The target was a VOC domain-containing protein from Methanobacteriaceae.

Target sequence: MKIKYNTMIVKNMDESLKFYTETLDFEIDSQYDLPQAKIILLKGEGDAMIELIQNKVHETGLYSIGMDVEDMNAEVEKLKSRGIEFVMEPVDINAGSMALFKDPNGVNIVLVKHS

Starting nanobody, numbered sequentially along the chain: DVQLVESGGGLVQAGGSLRLSCAASGFTFSDFNMYWGRQAPGKGREWVSGIILIEGWLAYASSVKGRFTISRDNAKNTLYLQMNNLKPEDTALYYCVKPKKPGEFGRVNSDAYDYWGQGTQVTVSS

Structure prediction before any mutation:
Amino acid sequence: MKIKYNTMIVKNMDESLKFYTETLDFEIDSQYDLPQAKIILLKGEGDAMIELIQNKVHETGLYSIGMDVEDMNAEVEKLKSRGIEFVMEPVDINAGSMALFKDPNGVNIVLVKHS
Amino acid sequence: DVQLVESGGGLVQAGGSLRLSCAASGFTFSDFNMYWGRQAPGKGREWVSGIILIEGWLAYASSVKGRFTISRDNAKNTLYLQMNNLKPEDTALYYCVKPKKPGEFGRVNSDAYDYWGQGTQVTVSS
């Protein structure tokens, strides 16, 4: 699996965006305005992205780490055999499929297979 | 107090359609991911569909994708499940699920962390 998304809940999108783009020289890859959240994907030199989500009801900071997987079922079965209890077993989404478990610190680990 | 009241179940022939509703109260509905689960007689609980707000995803079990459509109306505090092309294997008690906290993902197989409604029966005859 490949680390693809480092997702952070931010308090003020304009302030965070200025920091990542002006101080750290990241570029905006894409933006999404949803009814409950504003989402900005940032790219640097590698393939992994920083995902900023402005949401008023969630604590700021690291929300999830998104992992691209090639074979969702194989990866899930391997992780189960190693003792992982999934919060959400594989489900279909518009972008493909996803599954979710927690790391030891309560961080969401999201497996994504893009269709 | 959190309350989830499902309705819209019934007896329907295979190939038919039903629309389930879940009336929610006792919390700020628009802040929460919401889910549908189901339980067939003598079987465990199964995750059916969910709205994942932060990512903006509509999620479906593979067995229902393309036939079921989840939606919500925040002004009415109501979650919906449009079920089309119903099959006998869809026969189950259907219930909506509210995660304990905003931003959390629902677990349809554990009572310890989430709230469930009483459910509405869907029976699909062949």

No experiment stands behind the structures or binding outcomes described here; all are computed predictions.

The first variant put methionine in place of the binder's Ile54 in CDR2, and arginine in place of both Pro102 and Gly103 in CDR3. On the target, Ile54 had touched Ile53, His58 and Tyr63, Pro102 had touched Val57, and Gly103's backbone had hydrogen-bonded to Tyr63. The predicted effect on binding was a probable impairment. Met54 reached target Ile9 and Arg103 bonded to target Gln36, but contacts from binder Asp31 and Trp57 disappeared. No single replacement could be blamed.

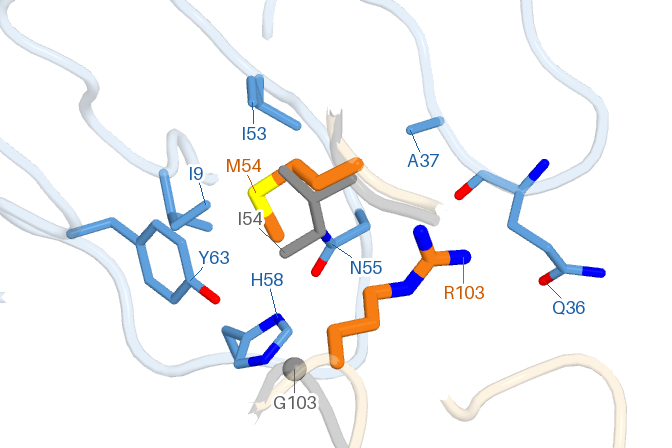
Methionine at 54 and arginine at 103 near target Ile9, Gln36 and Tyr63, with old side chains gray, new ones orange and target residues blue. The close-ups each come from a single predicted structure, whose polar contacts are dashed; some don't hold up in repeat predictions, and the text doesn't count them.

Next came alanine in place of CDR1's Ser30, whose backbone hydrogen-bonded to target Gln36. Taken on its own, it appeared binding-neutral in the model, and the starting design remained the current lead. Ala30 only grazed Gln36, suggesting that the bond mattered little.

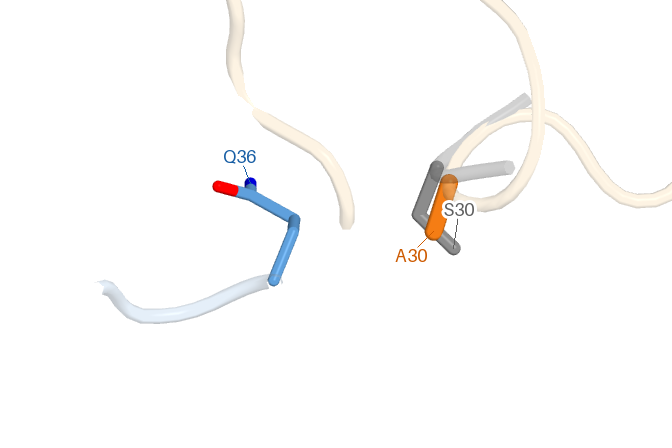
Alanine in place of Ser30, beside target Gln36.

Glutamate in place of Ile54 was combined with threonine in place of Ala59, which touched target Val91, and leucine in place of Phe105, which lay against target Met88 and Leu100. With these replacements, the binder was expected to bind far worse. No reliable pose emerged. Burying a charge beside target Ile53 and Tyr63 was one plausible cause.

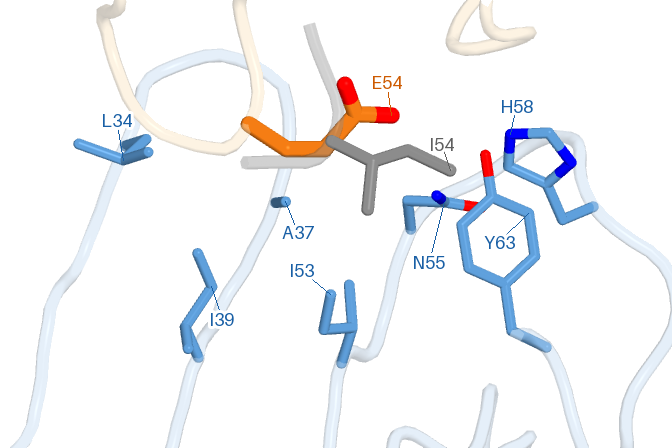
Glutamate in place of Ile54, with target Ile53, His58 and Tyr63.

Tyrosine went in place of Gly103, which offered just its backbone bond to target Tyr63. The modeled complex suggested tighter binding, and this became the current lead. Tyr103 kept the bond and settled against target Asn55 and Val57, probably covering surface that glycine had left bare.

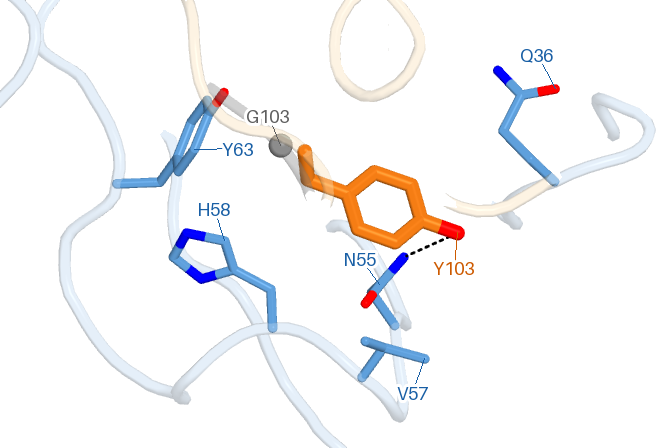
Tyrosine in place of Gly103, with target Asn55, Val57 and Tyr63.

Another variant had asparagine in place of Ala59 and leucine in place of both Pro102 and Tyr103, altering residues that touched target Val91, Val57 and Asn55. It was predicted to weaken binding greatly. Without a trustworthy pose, the cause stayed unclear.

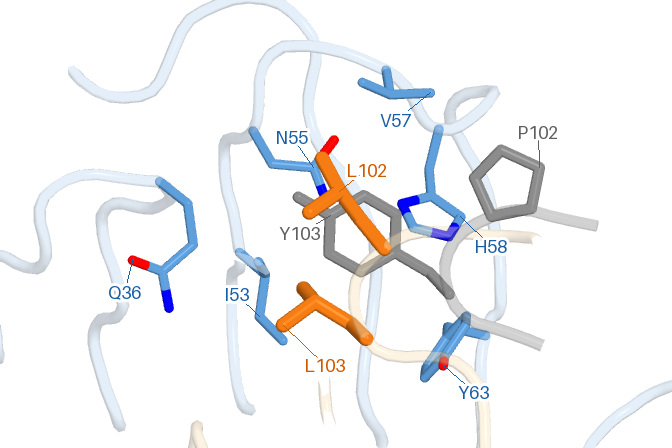
Leucines in place of Pro102 and Tyr103, near target Asn55 and Val57.

Methionine in place of Ile54 was then tried alone, where isoleucine now touched target Ile53, Asn55 and Tyr63. Predicted binding strength seemed higher than for the current lead, so the replacement was kept. Met54 held those neighbors and added target Ile9 and His58, perhaps because its longer, flexible chain fitted the surface better. In hindsight, this cast suspicion on the first variant's arginines.

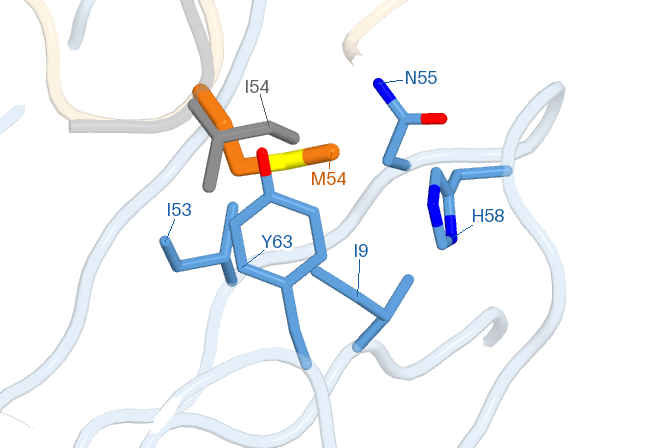
Methionine in place of Ile54, among target Ile9, Ile53 and Tyr63.

Leucine in place of Gly56 changed a CDR2 residue that only brushed target Leu34 and Gln36. The computed verdict was a probable impairment. Leucine gained no real packing, and binder Leu53 lost its hold on target Gln36. The loop may have needed glycine's small size or backbone freedom.

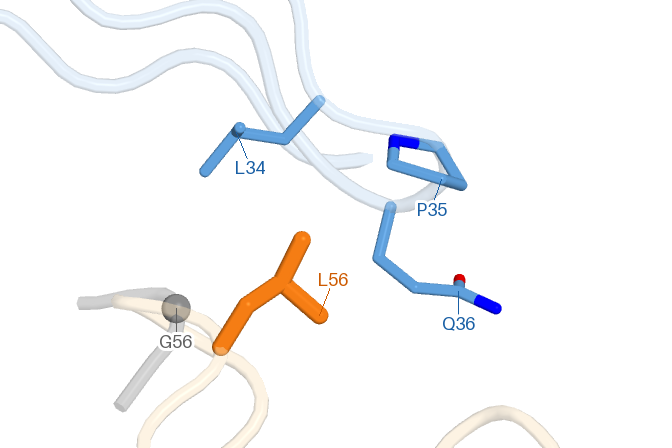
Leucine in place of Gly56, near target Leu34, Pro35 and Gln36.

Histidine went in place of Tyr103, which rested on target Asn55 and Val57. By itself, it appeared to disfavor binding in the model. His103 hydrogen-bonded to Asn55 and touched target His58 but left Val57, so the polar gain apparently did not repay the lost hydrophobic packing.

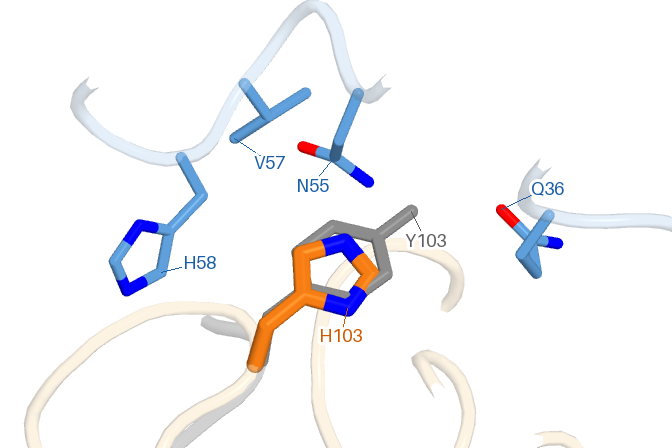
Histidine in place of Tyr103, with target Asn55, Val57 and His58.

Arginine in place of Asp31, which skimmed target Val57, came with leucine in place of Tyr103 and tryptophan in place of Phe105, then nestled among target Tyr63, Met88, Leu100 and Asn108. Binding was expected to be much worse. Arg31 packed against Val57, but Leu103 no longer did, and Trp105 traded Tyr63 and Asn108 for target Met98 and Val110. Removing one ring while enlarging another may have spoiled CDR3's fit.

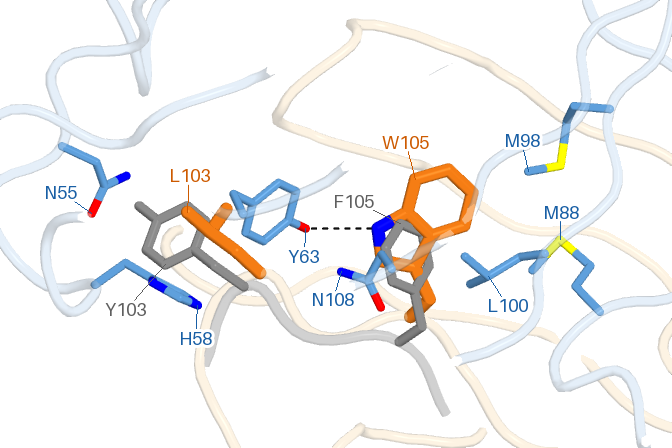
Tryptophan at 105 and leucine at 103, with target Asn55, Tyr63, Met88 and Leu100.

Methionine was tested in place of CDR3's Arg107, which touched target Val87 and formed a salt bridge with target Glu85. The modeled complex suggested essentially unchanged binding, and arginine stayed. Met107 retained only the Val87 contact, implying that the salt bridge contributed little.

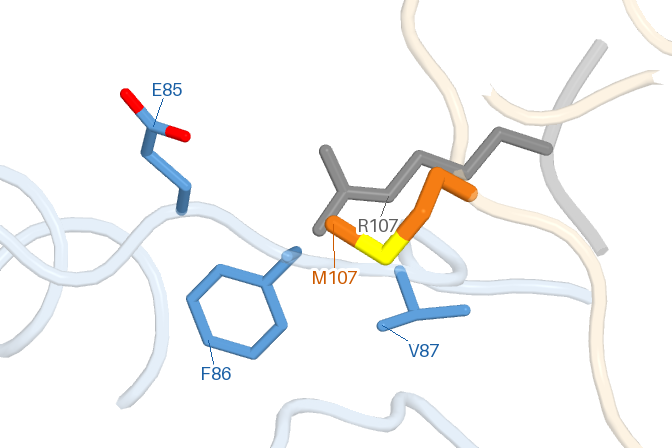
Methionine in place of Arg107, beside target Glu85 and Val87.

Aspartate went in place of CDR1's Tyr35, by then only in light contact with target Met88. This was predicted to weaken binding sharply. Asp35 made no lasting target contact, binder Trp47 lost Met88, and binder Leu53 lost target Gln36. The tyrosine ring probably supported neighboring binder residues in a way that a small, charged group could not.

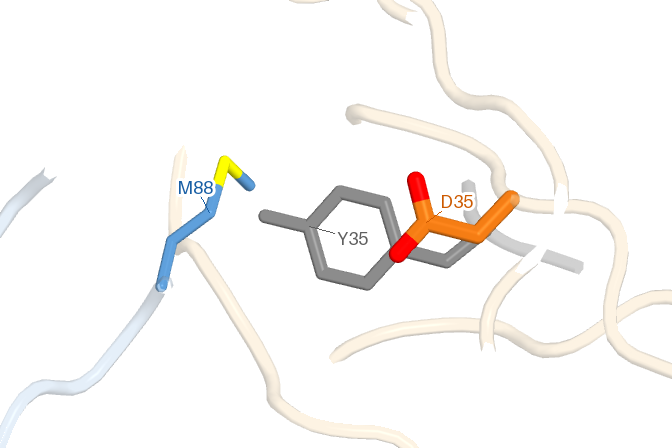
Aspartate in place of Tyr35, near target Met88.

Tyrosine was next tried in place of Pro102, which sat against target Val57. Computed binding strength seemed far lower than for the current lead. Tyr102 kept Val57 and made a backbone bond to target His58, but binder Glu104 lost its own bond to His58 and Met54 lost some packing. Proline may have been holding CDR3 in shape.

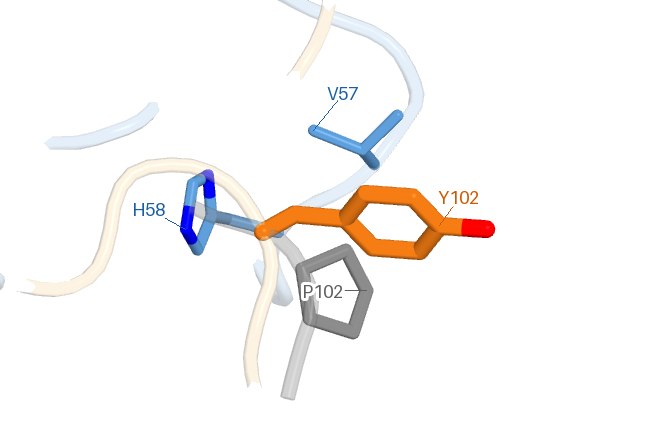
Tyrosine in place of Pro102, with target Val57 and His58.

Phenylalanine in place of Pro102 probed the same contact with target Val57. The prediction was a probable large impairment. Phe102 spread across target Gln36, Ala37, Asn55, Val57 and His58, but the binder shifted and CDR2 lost contacts with target Gln36 and Met88. Again, a compact, rigid residue seemed to matter more than extra local contact.

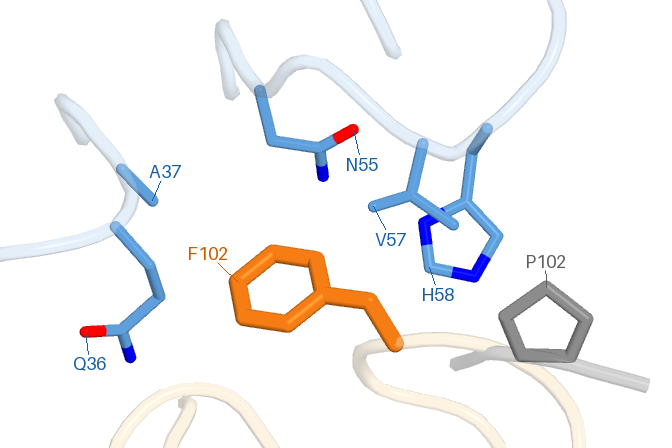
Phenylalanine in place of Pro102, with target Gln36, Val57 and His58.

Arginine in place of Asp31 returned, alongside threonine in place of Leu53 and arginine in place of Glu55. On the target, Asp31 had grazed Val57, Leu53 had packed against and backbone-bonded to Gln36, and Glu55 had brushed Leu34, Ile39, Tyr63 and Ser64. Together, the replacements appeared to favor binding in the model, and all entered the current lead. Arg31 leaned on Val57, Thr53 kept the backbone bond, and Met54 gained its own to Gln36. Arg55 formed a salt bridge with target Glu51. Turning likely repulsion into attraction was an appealing explanation, though no variant isolated it.

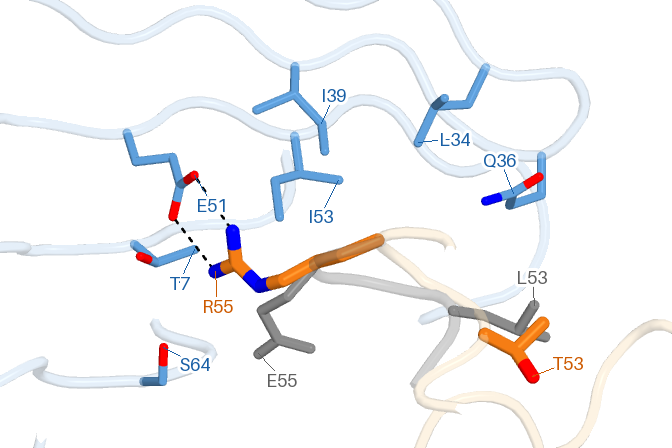
Arginine at 55 and threonine at 53, with target Gln36 and Glu51.

Proline in place of Arg55, the partner of target Glu51, was combined with phenylalanine in place of Tyr103, which lay on target Gln36, Asn55 and Val57, and glutamate in place of Gly106, which grazed target Val87. This binder was expected to bind far worse. Phe103 preserved tyrosine's contacts and Glu106 added nothing, while the salt bridge and Met54's backbone bond vanished. That pointed to proline disturbing CDR2, without proving it.

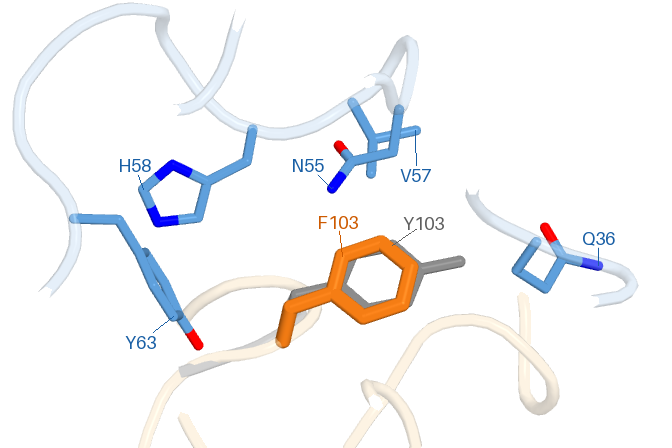
Phenylalanine in place of Tyr103, with target Gln36, Asn55 and Val57.

The best design overall carried Arg31, Thr53, Met54, Arg55 and Tyr103, and was predicted to bind far better than the starting nanobody.

Final sequence: DVQLVESGGGLVQAGGSLRLSCAASGFTFSRFNMYWGRQAPGKGREWVSGIITMRGWLAYASSVKGRFTISRDNAKNTLYLQMNNLKPEDTALYYCVKPKKPYEFGRVNSDAYDYWGQGTQVTVSS

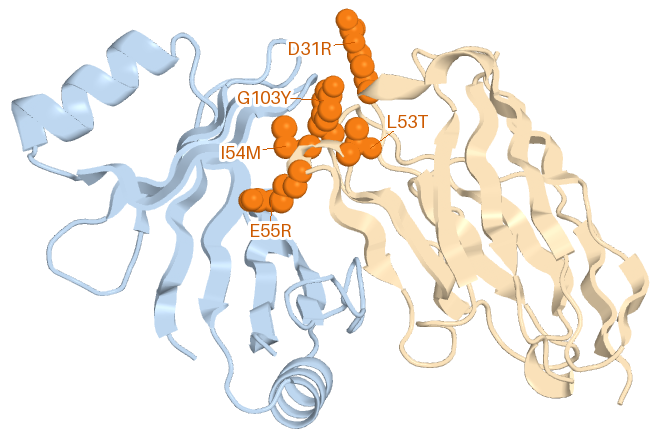
The final complex, with the target pale blue, the binder pale orange and side chains that differ from the start as orange spheres.

For this target, the predictions favored flexible, hydrophobic methionine at binder position 54, against target Ile53 and Tyr63, and tyrosine at 103, across target Asn55 and Val57. As a group, they also favored arginine at 55 facing target Glu51, threonine at 53 with a backbone bond to target Gln36, and arginine at 31. Binder Trp47, Ile52, Trp57, Ala59 and Phe105 covered the target's hydrophobic patch of Met88, Val91, Ile93, Met98 and Leu100, while binder positions 30 and 107 each tolerated a replacement.

The predictions favored keeping the binder's Tyr35, Gly56 and Pro102, which probably shaped the binding surface. They argued against aromatic rings at 102, leucine at 56, aspartate at 35 and histidine at 103. Less certainly, since each came with other replacements, they also disfavored glutamate at 54, proline at 55 and resizing Phe105.